Designing an antibody Fv against a Timquatrovirus minor tail protein

The target is a minor tail protein from Timquatrovirus, possibly just one domain of it: MNADDYTFGIRYEWLPDPDADPDDPANWREWVVPAATLAEAEGWLGAVAPAQADNPYVRGFGIVYSPKITWRPWPPGGD

The starting antibody Fv is: VH: EVQLQQSGAELVKPGASVKLSCTASGFTITDDDMHWVKQRPEQGLEWIGRIDPSNGNTKYDPKFQGKATITADTSSNTAYLQLSSLTSEDTAVYYCARFGEEPYWGQGTTLTVSS VL: DIVLTQSQKFMSTSVGDRVSVTCKASQNVALMLAWYQQKPGQSPKALIYSAFLRQSGVPDRFTGSGSGTDFTLTISNVQSEDLAEYFCQQLFLEPLTFGGGTKLEIK

The two are predicted to dock like this:
């Protein structure tokens, strides 16, 4: 896996309505904080997630990734 | 382009009700919660509440329970704020907004409650 | 309710200076803090999300920092068009709340 071919971020969920049922997934919202590199995402996760470990209104901290969009000429190669 | 277009200024008498509108373009209101915010010079910005237009669920700041009613019409892509039993304390600029990854505010609607 | 305190109500500076606007939350809001700029007669304009992410189109002289309870908006190389009021907002728990604002004056 070549990290330069991907974008990275940290992802978490939070429960914005403190009166809502926390066992109902529909009440949680998801947030992705984009990072320029895997190392940046790892640094942010390490700084933020431990500080929130006992916070009942946030959960699911982790690194996420997606391939960068690349454009290729049409038609594809001869194979 | 995202736009939140609010209805025009209102001048109303105490005791009346008013319904303010906020029409979205550039996105479908069922994509995000729609929020209403009150601004007065001495009290700053106060969150009134929000609606999830996909299911109609609402949440209000307790200070606005019984004063404010937030609704949405998904077919017209419009959110509404109804204020009842108006008093001079309701004189303010009212904003609709979406928050989240790309927050956007409407231009504001001035409500003046005067006898 | 989560109270956001902006301890400086007024700040005065000069073009080219660096200023910092602070916001202290009464409880942990994680990264769920936004900064807005409001010029007279206009609606708020978003500058910063998630404490440090810049809105598209916002100059990179605006930076946000902090997490949890202590947050800062820093304006480097202040420009004359930065004359405005600056608000923080927490988006972590309803009811959503705003700071009282900091008015920046440019000499």
């Amino acid at each position: 896996m070549n990290a330069d071919d991907y974008t990275f971020g940290i992802r978490y969920e939070w429960l914005p309505d403190p009166d809502a049922d926390p066992d109902d997934p529909a009440n949680w919202r998801e947030w992705v904080v984009p990072a320029a590199t895997l190392a940046e995402a790892e640094g942010w996760l390490g700084a933020v997630a431990p500080a929130q470990a006992d916070n009942p209104y946030v959960r699911g901290f982790g690194i996420v990734y997606s391939p960068k969009i690349t454009w290729r000429p049409w038609p594809p190669g001869g194979d | 382009e995202v736009q939140l277009q609010q209805s025009g200024a209102e001048l109303v008498k105490p005791g009346a009700s008013v319904k303010l509108s906020c029409t979205a373009s550039g996105f479908t209101i069922t994509d995000d919660d729609m929020h209403w915010v009150k601004q007065r010079p001495e009290q700053g910005l106060e969150w009134i509440g929000r609606i999830d237009p996909s299911n109609g669920n609402t949440k209000y700041d307790p200070k606005f329970q019984g004063k404010a009613t937030i609704t949405a019409d998904t077919s017209s892509n419009t959110a509404y704020l109804q204020l009842s039993s108006l008093t001079s304390e309701d004189t303010a600029v009212y904003y609709c907004a979406r928050f989240g990854e790309e927050p956007y505010w409407g231009q504001g609607t001035t409500l003046t409650v005067s006898s | 309710d989560i109270v956001l305190t902006q301890s400086q109500k007024f700040m005065s500076t000069s073009v080219g200076d660096r200023v910092s606007v602070t916001c202290k939350a009464s409880q942990n809001v994680a990264l769920m803090l936004a900064w807005y700029q409001q010029k007279p007669g206009q609606s708020p304009k978003a500058l910063i999300y998630s404490a440090f992410l810049r809105q598209s189109g916002v100059p990179d002289r605006f930076t946000g920092s902090g997490s949890g309870t202590d947050f800062t908006l820093t304006i480097s190389n202040v420009q004359s068009e930065d004359l405005a009021e600056y608000f923080c907002q927490q988006l972590f728990l309803e009811p959503l709340t705003f700071g009282g604002g900091t008015k920046l004056e440019i000499k």

Numbering is sequential along each chain. Antibody residues carry VH or VL, and unprefixed residues are the target's. All structures and binding effects here are computed predictions, not measurements.

The site combines strand residues (Y12, W14, W31, V33), a helical face (W44, V48, Q52) and loops around P16 and Y57. Initially, VL covers most of this largely hydrophobic surface, while VH forms salt bridges with D17, D19 and R29. Each mutant is compared with the parent sequence, the best design so far.

1. VL E94, in CDR-L3, makes a backbone hydrogen bond with P16, rests against P16 and D17, and sits near D17's like charge. What does VL E94P do? It underperforms in silico and is not kept. No reliable binding pose emerges. Proline removes the charge but also the backbone NH, which probably costs the hydrogen bond.

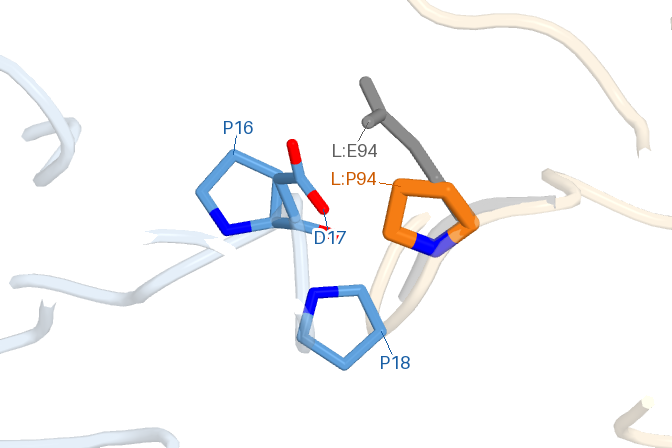
VL E94P, laid onto the parent's pose near P16, D17 and P18, with the old side chain gray, the new one orange and target residues blue. Throughout, dashed lines are the polar contacts of just the one model drawn; the text goes by what most predictions agree on, which may be fewer bonds.

2. VH E101, in CDR-H3, lies against W31, and VL A30, in CDR-L1, against Q52. How does VH E101P/VL A30L fare? It outperforms by a wide margin in silico and becomes the parent sequence. The proline only grazes W31, and the leucine still meets Q52. VL N28 loses its hydrogen bond to Q52, and VL L31 leaves V48. These contacts do not explain the gain, and the pairing prevents crediting either replacement.

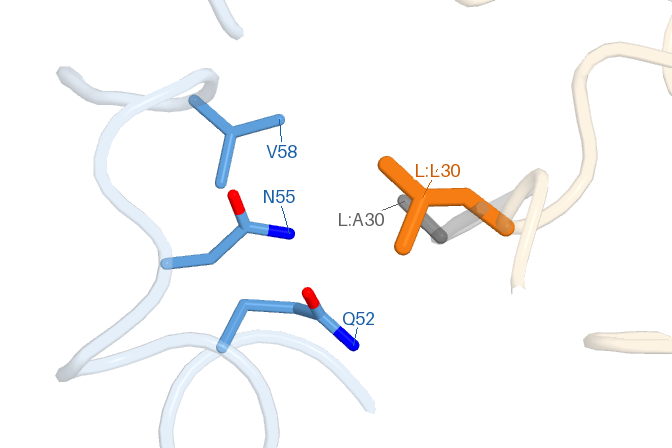
VL A30L beside Q52, N55 and V58.

3. Framework residue VL Y49 just brushes P34. Does VL Y49L make a difference? The mutant is level with the parent sequence in silico, so tyrosine stays. Leucine makes no consistent target contact, suggesting that this light touch contributes little.

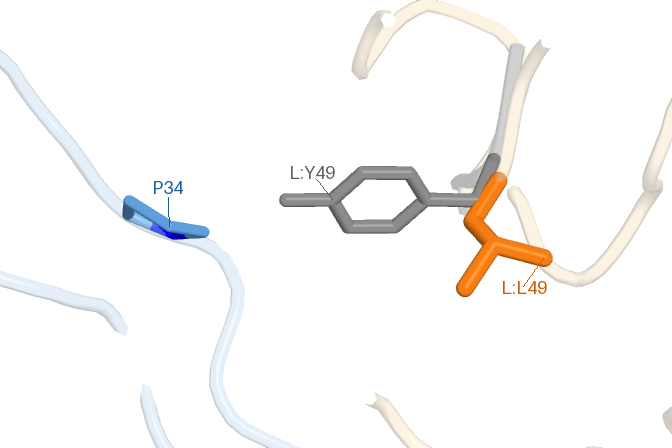
VL Y49L near P34.

4. VL L53, in CDR-L2, rests on P34. What follows from VL L53P? This mutant outperforms in silico and is carried forward. Proline settles against V33, VL L30 and VL L31 gain contact with V48, and VL S50 packs against W31. A stiffer loop may seat VL more closely on the hydrophobic surface.

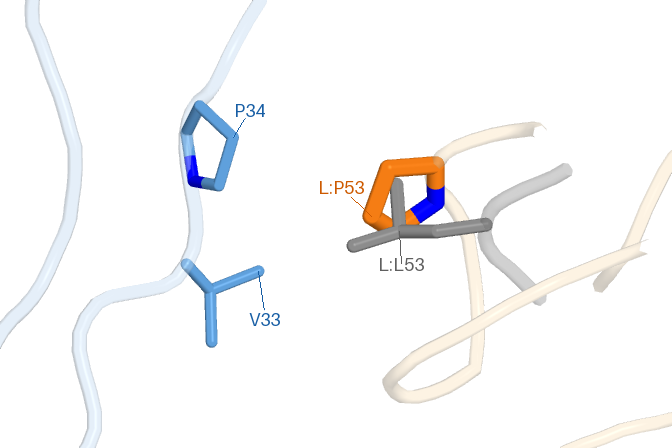
VL L53P beside V33 and P34.

5. Nearby, VL S50 hydrogen-bonds to W31 and nestles against W31 and V33. How does VL S50R compare? It badly underperforms in silico, and serine remains. The complex has no dependable predicted arrangement. A long, charged side chain probably cannot fit this snug, mostly nonpolar spot.

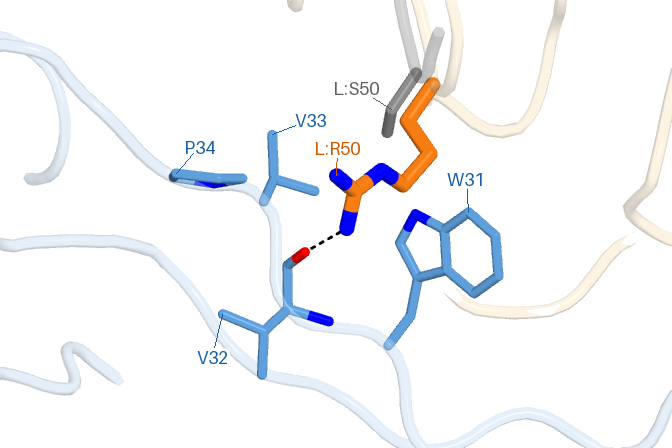
VL S50R with W31, V32, V33 and P34.

6. VH R50, in CDR-H2, began in a salt bridge with D17, but in the parent sequence its notable neighbor is the similarly charged R29. What happens with VH R50Y? The mutant heavily underperforms in silico and is dropped. Its placement on the target is uncertain, and the parent's contacts do not explain why removing an apparent repulsion hurts.

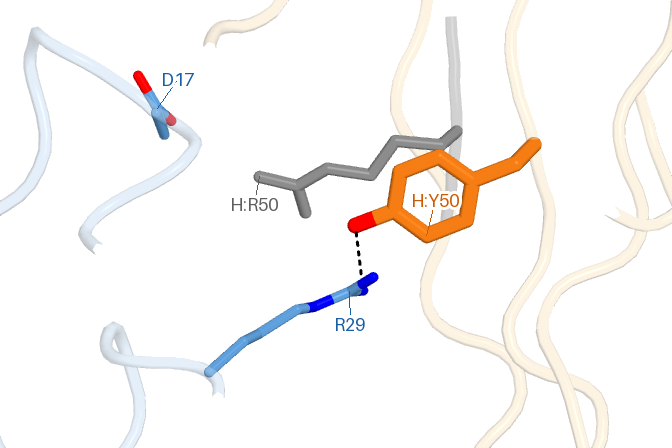
VH R50Y with D17 and R29.

7. VL L93, in CDR-L3, leans on Y57. What is the effect of VL L93K? In silico it underperforms, so leucine is retained. Lysine lies against P18 instead, and VL F92 also loses Y57, although VL L91 gains a backbone hydrogen bond to W14. Uncovering the Y57 ring likely costs more than the new contacts return.

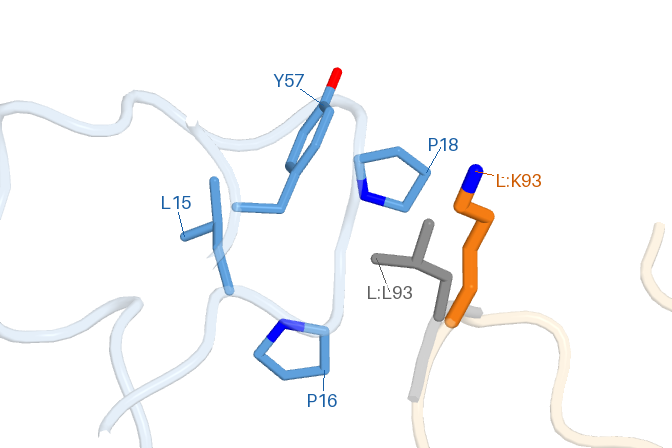
VL L93K among L15, P16, P18 and Y57.

8. VH R50 still sits near R29. How does VH R50Q, a neutral polar replacement, behave? It underperforms severely in silico and is discarded. Again no trustworthy pose appears. Since both tyrosine and glutamine fare poorly, arginine may supply useful charge near D17 or support the neighboring acidic VH residues.

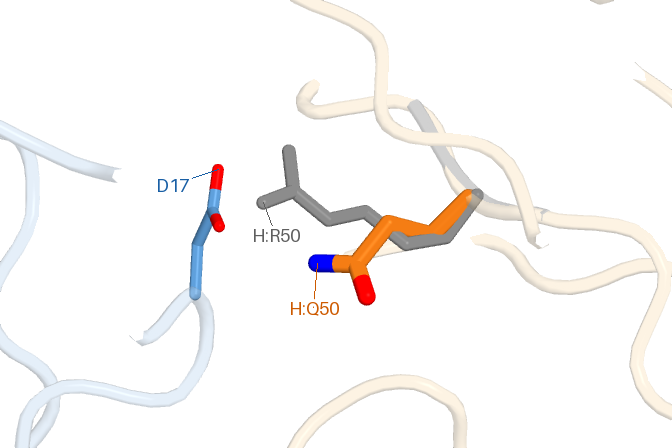
VH R50Q laid onto the parent's pose, near D17.

9. VL E94 retains its backbone hydrogen bond and packing with P16, close to the charge of D17. Where does VL E94I land? It matches the parent sequence in silico and is not adopted. Isoleucine preserves the hydrogen bond and touches P16 and D17, while VL L93 also reaches P16. Alongside the earlier proline result, this suggests that the backbone matters more here than the side chain.

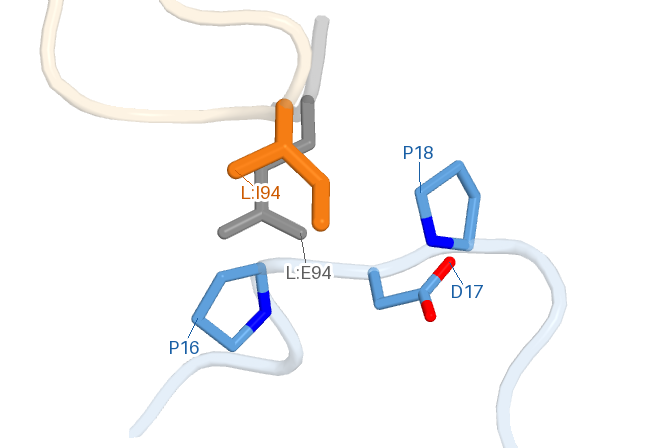
VL E94I beside P16, D17 and P18.

10. VH D33, in CDR-H1, forms a salt bridge with R29. What comes of VH D33E, which adds one methylene? The mutant greatly underperforms in silico, and aspartate stays. The salt bridge survives and VL L93 gains contact with P16, so the contacts offer no clear explanation. The longer side chain may strain the pairing.

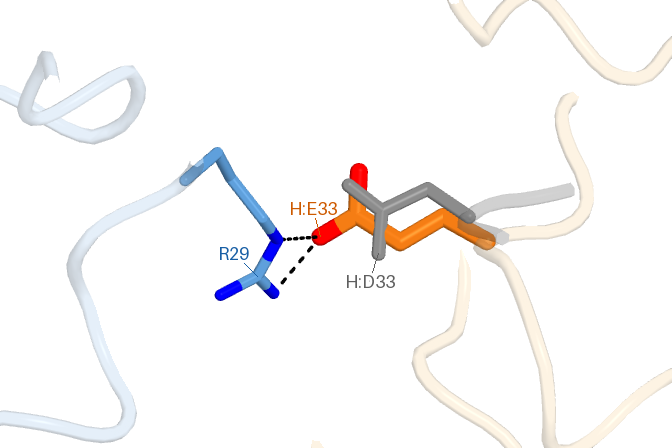
VH D33E facing R29.

11. VH G100, in CDR-H3, scarcely reaches W31. How does VH G100N perform? It outperforms in silico, giving a new parent sequence. Asparagine hydrogen-bonds to the E30 backbone and lies against W31. VL L91 now meets W31 too, and VL L30 reaches F61. The amide probably anchors the loop to the strand's edge, where glycine has no side chain to offer.

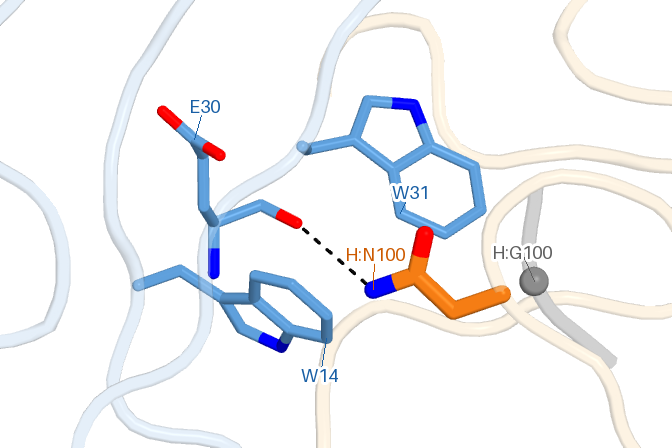
VH G100N with W14, E30 and W31.

12. Its neighbor VH F99 has only a glancing contact with W31. Does VH F99N change anything? In silico the two designs are comparable, and phenylalanine is kept. Asparagine touches W31 just as faintly, so this side chain seems peripheral to the interface.

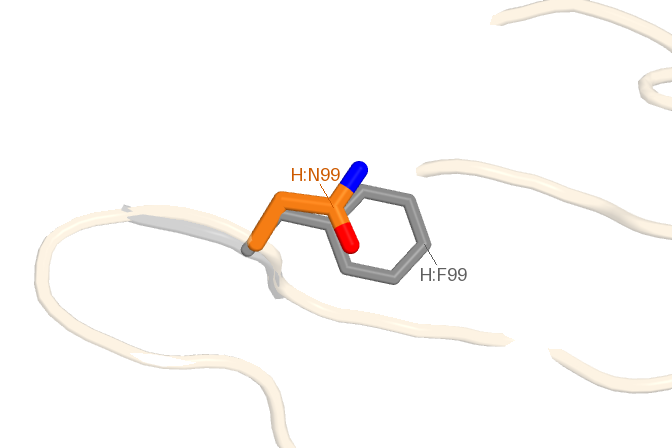
VH F99N, with no target residue close enough to be drawn.

13. VL F52, in CDR-L2, sits against W44. What does VL F52T bring? It performs about equally in silico, leaving the parent sequence unchanged. Threonine still contacts W44, which suggests that an aromatic ring is not required.

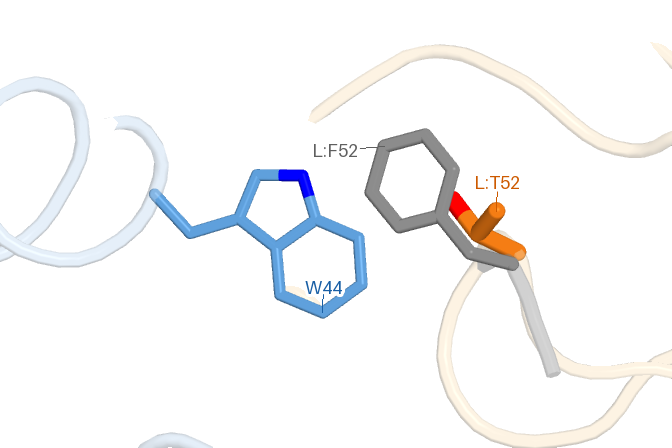
VL F52T beside W44.

14. VH F99 skims W31, while VL L31, in CDR-L1, fits among I10, V33 and V48. How does VH F99N/VL L31P turn out? The pair underperforms in silico and is set aside. Asparagine still skims W31. Proline keeps V48 but trades I10 and V33 for Y12 and F61, and VL L30 loses its packing on Y12, Q52 and F61. Hydrogen bonds appear from VL N28 and the VL L30 backbone to Q52, and from the VH P101 backbone to W31. Because VH F99N alone is neutral, the rearranged CDR-L1 is the likelier cause.

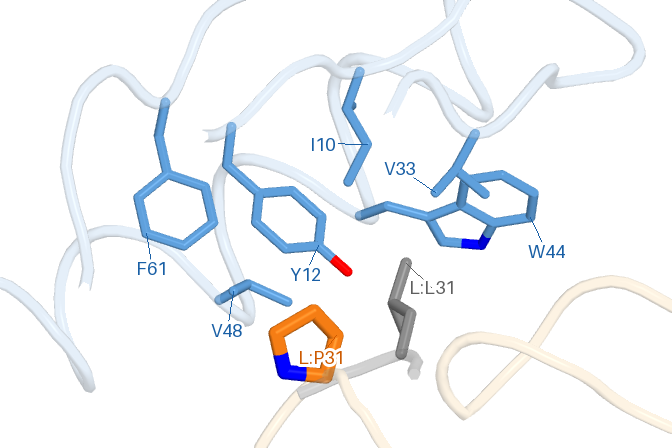
VL L31P among I10, Y12, V33, W44, V48 and F61.

15. With VL L31 still against I10, V33 and V48, what does VL L31P do alone? It underperforms by a large margin in silico, so leucine stays. Proline touches Y12 and V48, and VL L30 sheds the same packing as before. VL N28 hydrogen-bonds to Q52 and the A51 backbone, and the VL L30 backbone to Q52. These polar contacts apparently cannot replace the lost hydrophobic fit. Why the double mutant suffers less is unclear.

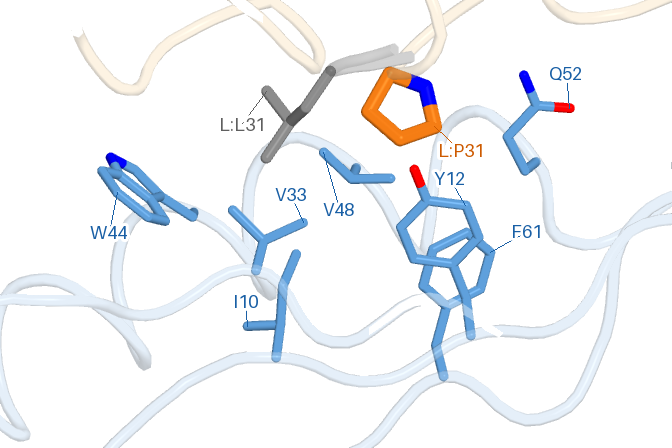
VL L31P with I10, Y12, V33, W44, V48, Q52 and F61.

16. VL L30 now contacts Y12, V48, Q52, V58 and F61. What results from VL L30A, restoring the starting residue? The mutant sharply underperforms in silico and is not retained. Alanine reaches only Q52, and VL L31 loses V33. VL N28 regains its hydrogen bond to Q52, VL L91 its backbone bond to W14, and VL L93 touches P18. Leucine probably fills a hydrophobic hollow that alanine leaves open. This supports a role for VL A30L in mutant 2, though VH E101P remains untested alone.

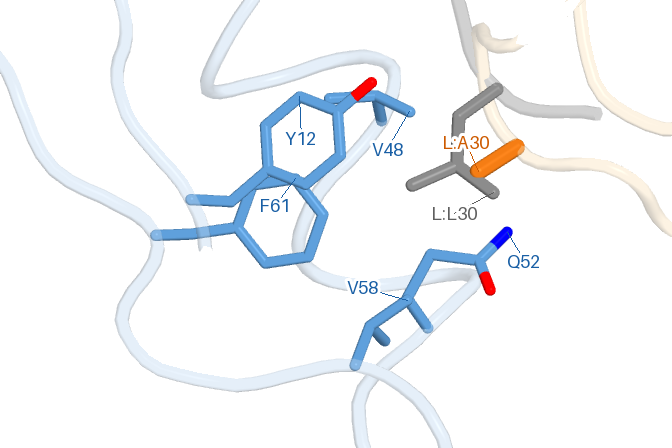
VL L30A with Y12, V48, Q52, V58 and F61.

The best design is mutant 11, carrying VH G100N/E101P and VL A30L/L53P. It far outperforms the start in silico, with a confidently predicted interface: VH: EVQLQQSGAELVKPGASVKLSCTASGFTITDDDMHWVKQRPEQGLEWIGRIDPSNGNTKYDPKFQGKATITADTSSNTAYLQLSSLTSEDTAVYYCARFNPEPYWGQGTTLTVSS VL: DIVLTQSQKFMSTSVGDRVSVTCKASQNVLLMLAWYQQKPGQSPKALIYSAFPRQSGVPDRFTGSGSGTDFTLTISNVQSEDLAEYFCQQLFLEPLTFGGGTKLEIK

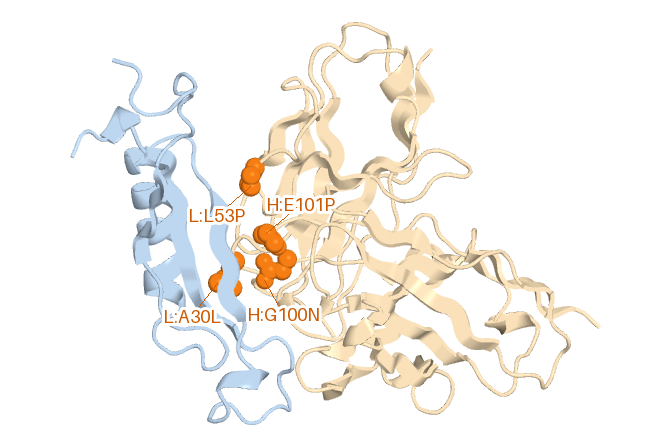
The final complex, with the target pale blue, the antibody pale orange and side chains that differ from the start as orange spheres.

For this target, the predictions favor leucines at VL 30 and VL 31 to fill the hydrophobic surface around I10, Y12, V33, V48 and F61, and leucine at VL 93 against Y57. VL M32 and VL F92 cover W14 in the model, though neither is varied. Around W31 and V33, the preference is for a small serine at VL 50, proline at VL 53 and asparagine at VH 100 to reach the E30 backbone. VL 94 appears to need a backbone that can hydrogen-bond with P16.

On the charged side, the predictions favor keeping VH D33 and VH R50, in a network where VH D33 and VH D52 pair with R29, and VH K59 with D17 and D19. VL 49, VL 52 and VH 99 tolerate the replacements tried. The computed results argue against proline at VL 31 or VL 94, long positive side chains at VL 50 or VL 93, a longer acid at VH 33, and giving up CDR-L1's hydrophobic packing for hydrogen bonds to Q52.